The target was an ATPase AAA-type core domain-containing protein from Bacillota. Its site ran from a helical face of mixed polar and nonpolar residues to a loop-rich patch bearing aromatic side chains and glutamates.

Target sequence: MSIYKDIQDAFILLPSKYYKLILLVGPIGSGKTQILKKISSDYNYDYINLNLKLSEKLINIPFEERCYYVDDFMEEILSQSKTDVTILDNIEILFAPHLKIDPLKMLKNMSKYKKIITSWGGSYINGILTYAEPGYPEYRRYKKDDLDIIVINVEGGR

Starting minibinder, 90 residues: QSNKILKVKIYRLSENSLAFETDDGTKYLVDPEGWKQVDEIPESEEKELLETLEMNEKTLEVLAEDASAPDLLKHIDGEMLREIVKEIQQ

The two are predicted to dock like this:
């Protein structure tokens, strides 16, 4: 079954979710950007390079103060999308320890009232969603039962 | 002044660090803690030139910030750097 069919099925299910969030999961370099850009073109959904858009705002803020602005900047960035679904690609910046946020919790909160599909540069194996590796400050681990979102592996995993 | 075009050499120093050296002599270190201007680039036996690009100072700062993103930094190569700068400059 193609990844695009899985995403299409997820879009059909999305309005019924409390968190209207789809994670497209795969390692950096696994083709997530190509998939998301094709979705953007095919469905005419707004595509946002989040690393870039958030970096553009954060460079104007002293490093130690950035954690106080990240929620507002994310709201501003997302408010510029006018399409039914918003595509967020390249979210690695959200994991920066100095921002002092839980990236998944932030994305879920934003997806209550806006449909979002986002890339996740980690893994989803045997019901465990991860980012980075144990021992690194950016490491995150989530169990399937705690997610309440739609997760799609680029590799077609379970 | 801020629109001055710099020729920037971008090096990998280690798994988790990059160095930017500009043709006006300015040097930056980039790692998961962020980026900063430095007087000297630390010596590294693994120093590898990834790309040479032209950009203004604001683009350089955005690129340094973007490239410091945790876990992404480990994977950055010349092609990714070119694409990021192209997108910033659009």
């Amino acid at each position: 079954m193609s990844i695009y069919k899985d995403i299409q099925d997820a879009f059909i299910l999305l309005p019924s979710k409390y968190y209207k969030l789809i994670l497209l999961v795969g390692p950096i370099g696994s083709g997530k950007t190509q998939i998301l850009k094709k979705i953007s073109s095919d469905y005419n959904y707004d595509y946002i390079n989040l690393n870039l858009k958030l970096s553009e705002k954060l460079i104007n803020i002293p490093f130690e103060e950035r954690c106080y602005y990240v929620d507002d900047f994310m709201e501003e960035i997302l408010s510029q999308s006018k399409t039914d679904v918003t595509i967020l690609d390249n979210i690695e910046i959200l994991f920066a320890p100095h921002l002092k946020i839980d990236p998944l919790k932030m994305l879920k909160n934003m997806s209550k009232y806006k449909k979002i599909i986002t890339s996740w540069g980690g893994s989803y194996i045997n019901g465990i969603l991860t980012y980075a590796e144990p021992g690194y400050p950016e490491y995150r681990r989530y169990k399937k039962d705690d997610l309440d979102i739609i997760v799609i592996n680029v590799e077609g995993g379970r | 002044q801020s629109n001055k075009i710099l020729k920037v050499k971008i090096y990998r120093l280690s798994e988790n660090s990059l160095a930017f050296e500009t043709d006006d002599g300015t040097k930056y270190l980039v790692d998961p803690e962020g980026w900063k201007q430095v007087d000297e680039i630390p010596e590294s036996e693994e120093k590898e030139l990834l790309e040479t690009l032209e950009m203004n100072e604001k683009t350089l700062e955005v690129l340094a910030e973007d490239a410091s993103a945790p876990d992404l930094l480990k994977h950055i190569d010349g092609e990714m750097l070119r694409e990021i700068v192209k997108e910033i400059q659009q």

Nothing here rests on measurement, as every structure and every effect on binding was predicted. Each design was compared with the parent sequence, meaning the best design up to that point.

The first design made D66M in the binder's first helix, where Asp66 had rested against target Asn51 and formed a backbone hydrogen bond with Ser55. Relative to the parent sequence, the substitution was predicted to be strongly beneficial for binding. Met66 made a backbone hydrogen bond with target Asn51 and lay against both Asn51 and Leu52, although a few contacts elsewhere loosened. A flexible nonpolar chain probably suited the leucine surface better than a carboxylate did. D66M was carried forward.

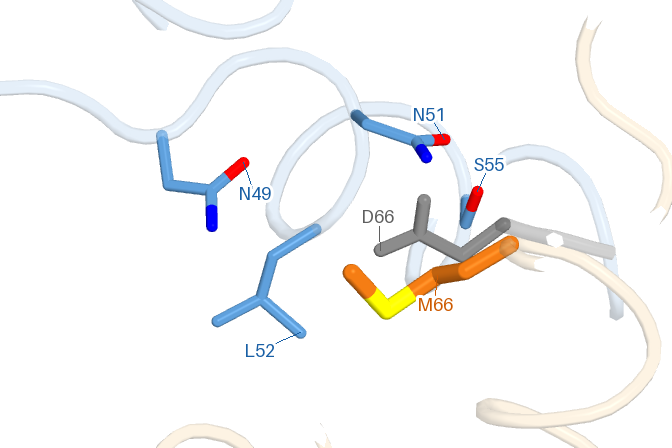
D66M near target Asn51, Leu52 and Ser55, with the old side chain in gray, the new one in orange and target residues in blue. Here and below, any dashes link polar atoms that lie close in one sampled model; a bond that most other predictions lack is treated as absent in the text.

E87W replaced a glutamate in the binder's second helix that had hydrogen-bonded to target Asn49 and touched Leu52. The computed outcome was a large loss. Trp87 still met target Asn49 but made no hydrogen bond to it, and the backbone hydrogen bonds from binder Met66 to target Asn51 and from binder Pro70 to target Tyr131 disappeared. The bulky ring may have both removed a polar anchor and shifted the binder.

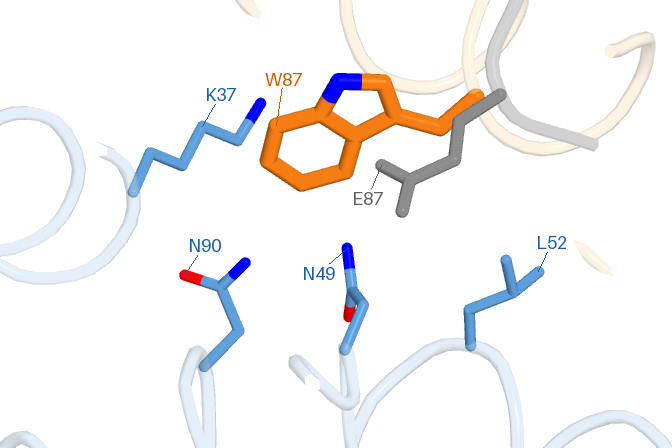
E87W beside target Lys37, Asn49, Leu52 and Asn90.

E65Q + P70S altered two parts of the interface. Binder Glu65 had touched target Ser55 and formed a salt bridge with Arg66, while Pro70, in the binder loop after the first helix, had nestled against target Phe95, Ala96 and Glu138 alongside its bond to Tyr131. Following these substitutions, predicted binding was sharply reduced. The binder could not be placed reliably on the target, so no new contacts could be read, and this design did not separate the two effects.

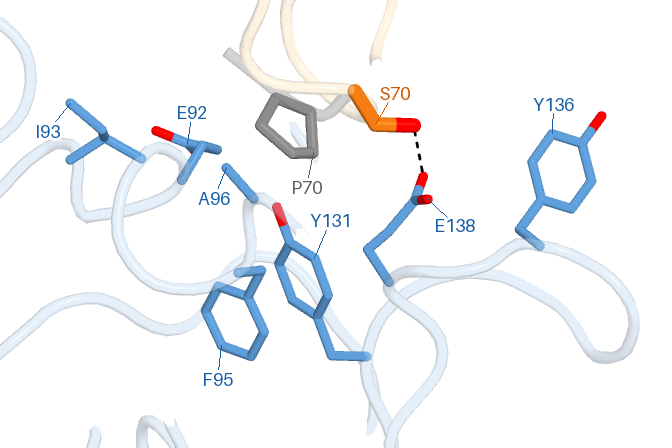
P70S among target residues including Phe95, Ala96, Tyr131 and Glu138.

K74R changed a binder loop lysine that had lain against target Tyr136 and paired with Glu138. The substitution was predicted to benefit binding. Arg74 kept both interactions, while binder Glu15 gained contact with target Tyr136, and binder Asp71 gained contact with target Ala132 and a backbone hydrogen bond to Glu138. The broad, flat guanidinium group may have settled the loop while preserving its charge. K74R joined the parent sequence.

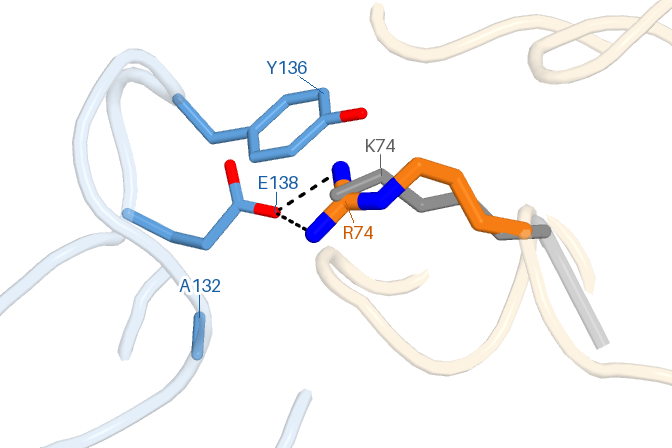
K74R beside target Ala132, Tyr136 and Glu138.

D71G removed a binder loop side chain that had touched target Ile28, Tyr131 and Ala132 and sat near the like charge of Glu138. Against the parent sequence, the predicted outcome was a wash. Gly71 only grazed the target, and binder Pro70 lost its hydrogen bond to target Tyr131. Relief from charge repulsion plausibly offset the lost packing. The binder kept Asp71.

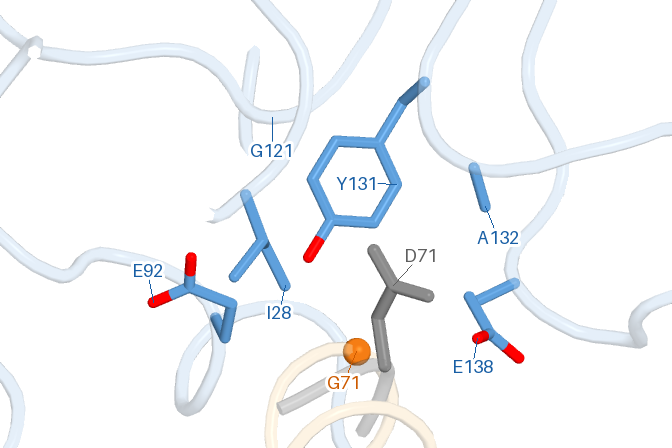
D71G among target residues including Ile28, Tyr131, Ala132 and Glu138.

P70S + I76M combined replacement of the binder proline lying against target Phe95, Ala96 and Glu138 with a change at binder Ile76, a loop residue with no lasting target contact. Modelled binding was greatly reduced. Ser70 merely brushed target Glu138, and Met76 found no stable partner. Lost proline packing was the more visible explanation, although an effect of Met76 on the binder's own structure could not be excluded.

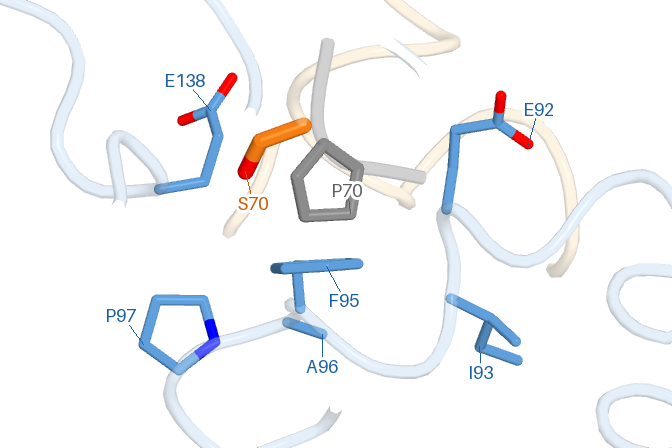
P70S with target Glu92, Ile93, Phe95, Ala96, Pro97 and Glu138.

I88A shortened a residue in the binder's second helix that had only skimmed target Leu52. The substitution was predicted to be strongly detrimental. Ala88 skimmed the same leucine; elsewhere, binder Met66 lost its hydrogen bond, binder Asp71 approached the like charge of target Glu133, and the first helix gained some packing. The contacts at position 88 did not explain the loss, but isoleucine may have supported the binder's own fold.

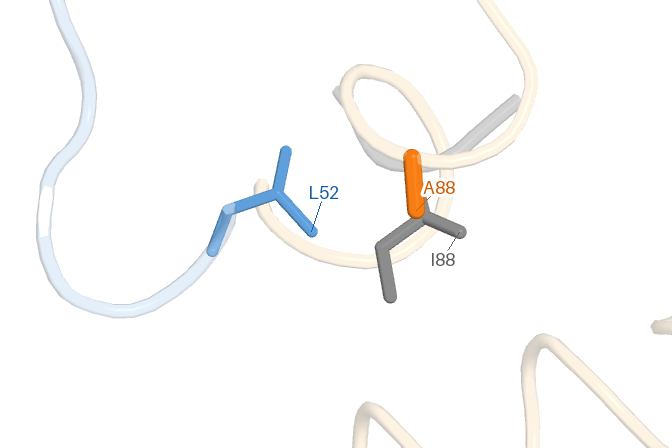
I88A beside target Leu52.

E87R reversed the charge of the binder glutamate that had hydrogen-bonded to target Asn49. The computed result was a large loss. Arg87 gave up that bond and sat close to target Lys37, so repulsion between positive charges probably compounded the missing polar contact.

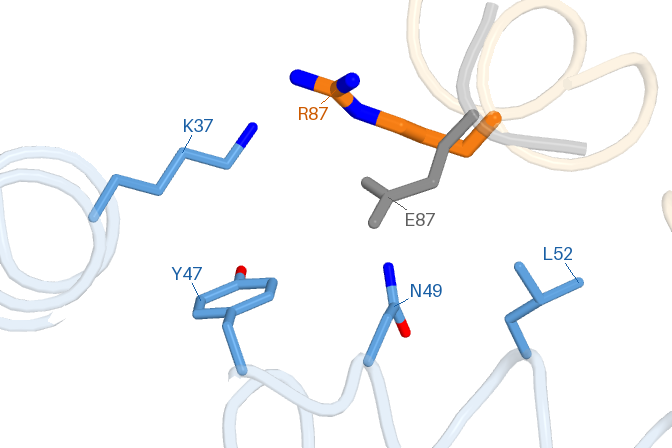
E87R with target Lys37, Tyr47, Asn49 and Leu52.

E87H put a smaller polar ring in place of the same partner of target Asn49. Following this substitution, predicted binding fell steeply. His87 made only glancing contact with target Lys37 and Leu52, and binder Met66, Pro70 and Asp71 all lost their backbone hydrogen bonds to the target. Taken with tryptophan and arginine, histidine suggested that the position depended on glutamate's reach, charge and ability to accept a hydrogen bond.

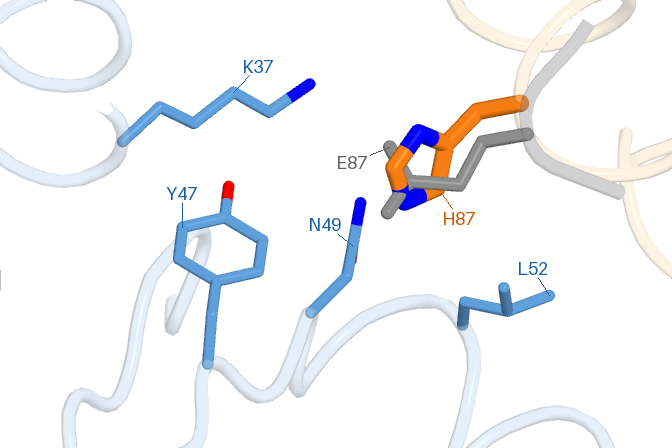
E87H near target Lys37, Tyr47, Asn49 and Leu52.

G34N + M66K changed a binder loop glycine that had brushed target Phe63, together with the methionine lying against target Asn51 and Leu52. The pair was expected to be highly detrimental to binding, and no dependable bound arrangement emerged. A charge against the target's leucine would plausibly be costly, but losing glycine could also have strained the binder loop, so neither substitution could be singled out.

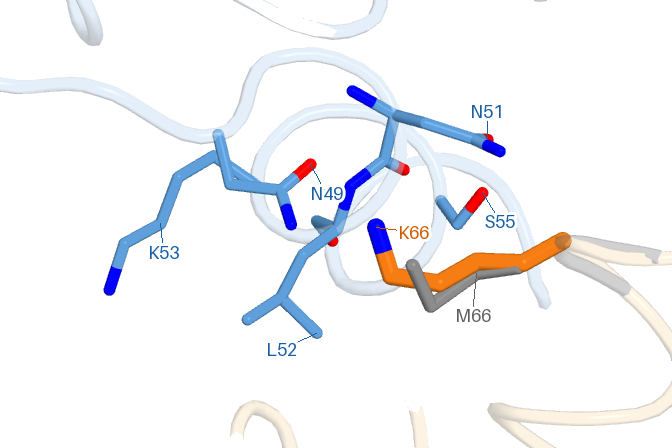
M66K, with the variant laid onto the earlier design's pose, near target Asn51, Leu52, Lys53 and Ser55.

K58R + D71L altered binder Lys58, a first-helix residue without a persistent target contact, and binder Asp71, which had touched target Ile28, Tyr131 and Ala132 near the negative Glu138. The predicted outcome was a gain. Arg58 formed a salt bridge with target Glu56. Leu71 kept the aspartate's packing partners and backbone hydrogen bond and also reached target Gly121. Binder Arg74 added a salt bridge to target Glu133, although binder Pro70 lost its bond to target Tyr131. Unlike glycine, leucine probably relieved repulsion while still filling the space, but the gain could not be assigned to either substitution alone. Both were carried forward.

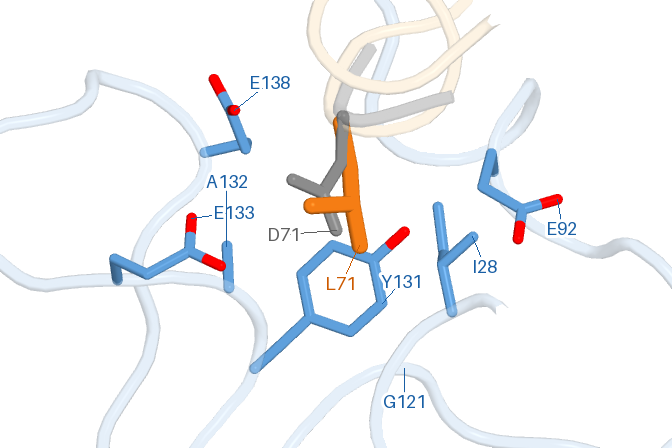
D71L among target residues including Ile28, Gly121, Tyr131, Ala132 and Glu138.

Q1F replaced the binder's N-terminal glutamine, which had made no consistent contact with the target. Modelled binding was essentially unaltered. Binder Phe1 and Val62 both came against target Ile59, while binder Leu71 lost its backbone hydrogen bond. Packing from a mobile chain end may have been worth little, and the substitution was not kept.

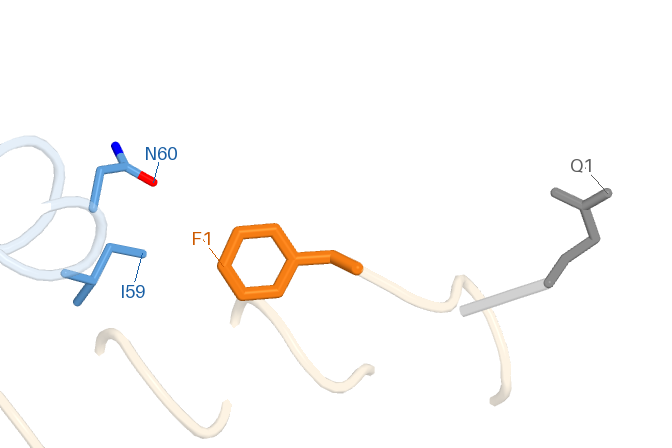
Q1F, with the old binder laid onto the new pose, beside target Ile59 and Asn60.

W35I changed a tryptophan in the binder's fourth strand that had lightly touched target Phe63. The substitution was predicted to be roughly neutral. Ile35 had no regular target partner, suggesting that the ring's peripheral contact had contributed little. The parent sequence stayed as it was.

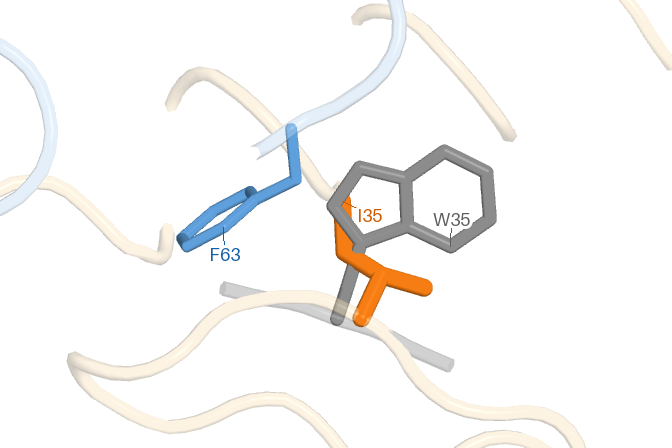
W35I beside target Phe63.

E15Y + R74F replaced two binder loop residues that had lain against target Tyr136. Glu15 had also hydrogen-bonded to it, and Arg74 had formed salt bridges with target Glu133 and Glu138. The computed outcome was a loss. Tyr15 no longer engaged the target, and Phe74 kept the tyrosine contact without either salt bridge. Aromatic packing apparently could not replace these polar interactions, though each substitution's share remained unresolved.

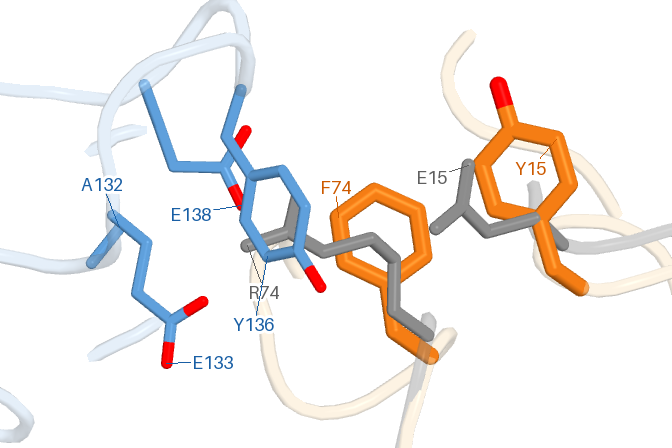
E15Y + R74F near target Ala132, Glu133, Tyr136 and Glu138.

P70S, made alone, replaced the binder proline that still rested against target Phe95, Ala96 and Glu138. Predicted binding was greatly reduced. Ser70 retained only the Glu138 contact, and binder Met66, Ala69 and Arg74 each lost an interaction. Proline likely supplied both a nonpolar surface and a rigid backbone that positioned its neighbors. Its replacement could have been enough to account for the losses in both paired designs containing P70S.

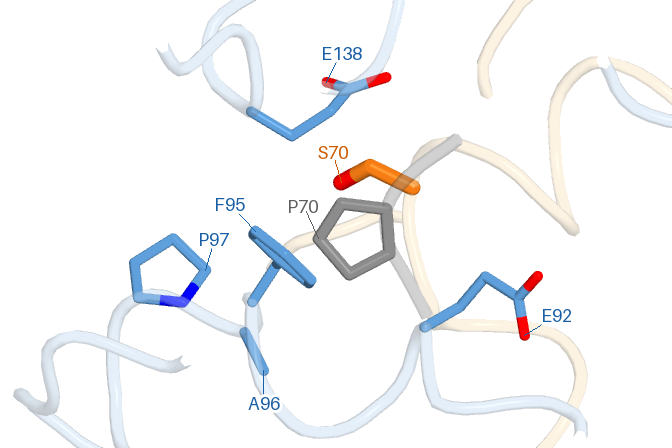
P70S near target Glu92, Phe95, Ala96, Pro97 and Glu138.

The best design overall carried K58R + D66M + D71L + K74R. Its predicted binding ranked far above that of the starting sequence, and its interface was modelled with confidence.

Final sequence: QSNKILKVKIYRLSENSLAFETDDGTKYLVDPEGWKQVDEIPESEEKELLETLEMNERTLEVLAEMASAPLLLRHIDGEMLREIVKEIQQ

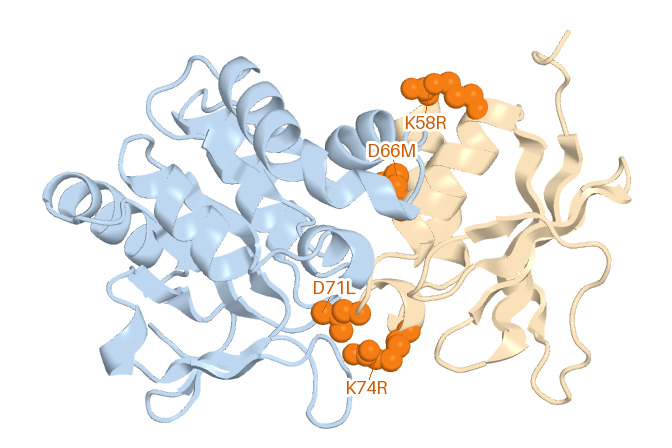
The whole final complex, with the target in pale blue, the binder in pale orange and the side chains of K58R + D66M + D71L + K74R as orange spheres.

The predictions most clearly favored three binder residues at the interface: a nonpolar methionine at 66 against target Asn51 and Leu52, proline at 70 against target Phe95 and Ala96, and glutamate at 87 hydrogen-bonding to target Asn49. They also preferred arginine at binder position 74, facing target Glu133, Tyr136 and Glu138, with binder Glu15 contacting the same tyrosine. Leucine at binder position 71, by target Ile28 and Tyr131, and arginine at 58, opposite target Glu56, were favored as a pair. Binder Ile88 was worth retaining despite its faint contact, whereas the substitutions at 1 and 35 made little difference. The predictions argued against serine at 70, alanine at 88, and a ring or positive charge at 87. On the weaker evidence of paired substitutions, they also disfavored lysine at 66 and aromatic replacements for the charged residues at 15 and 74.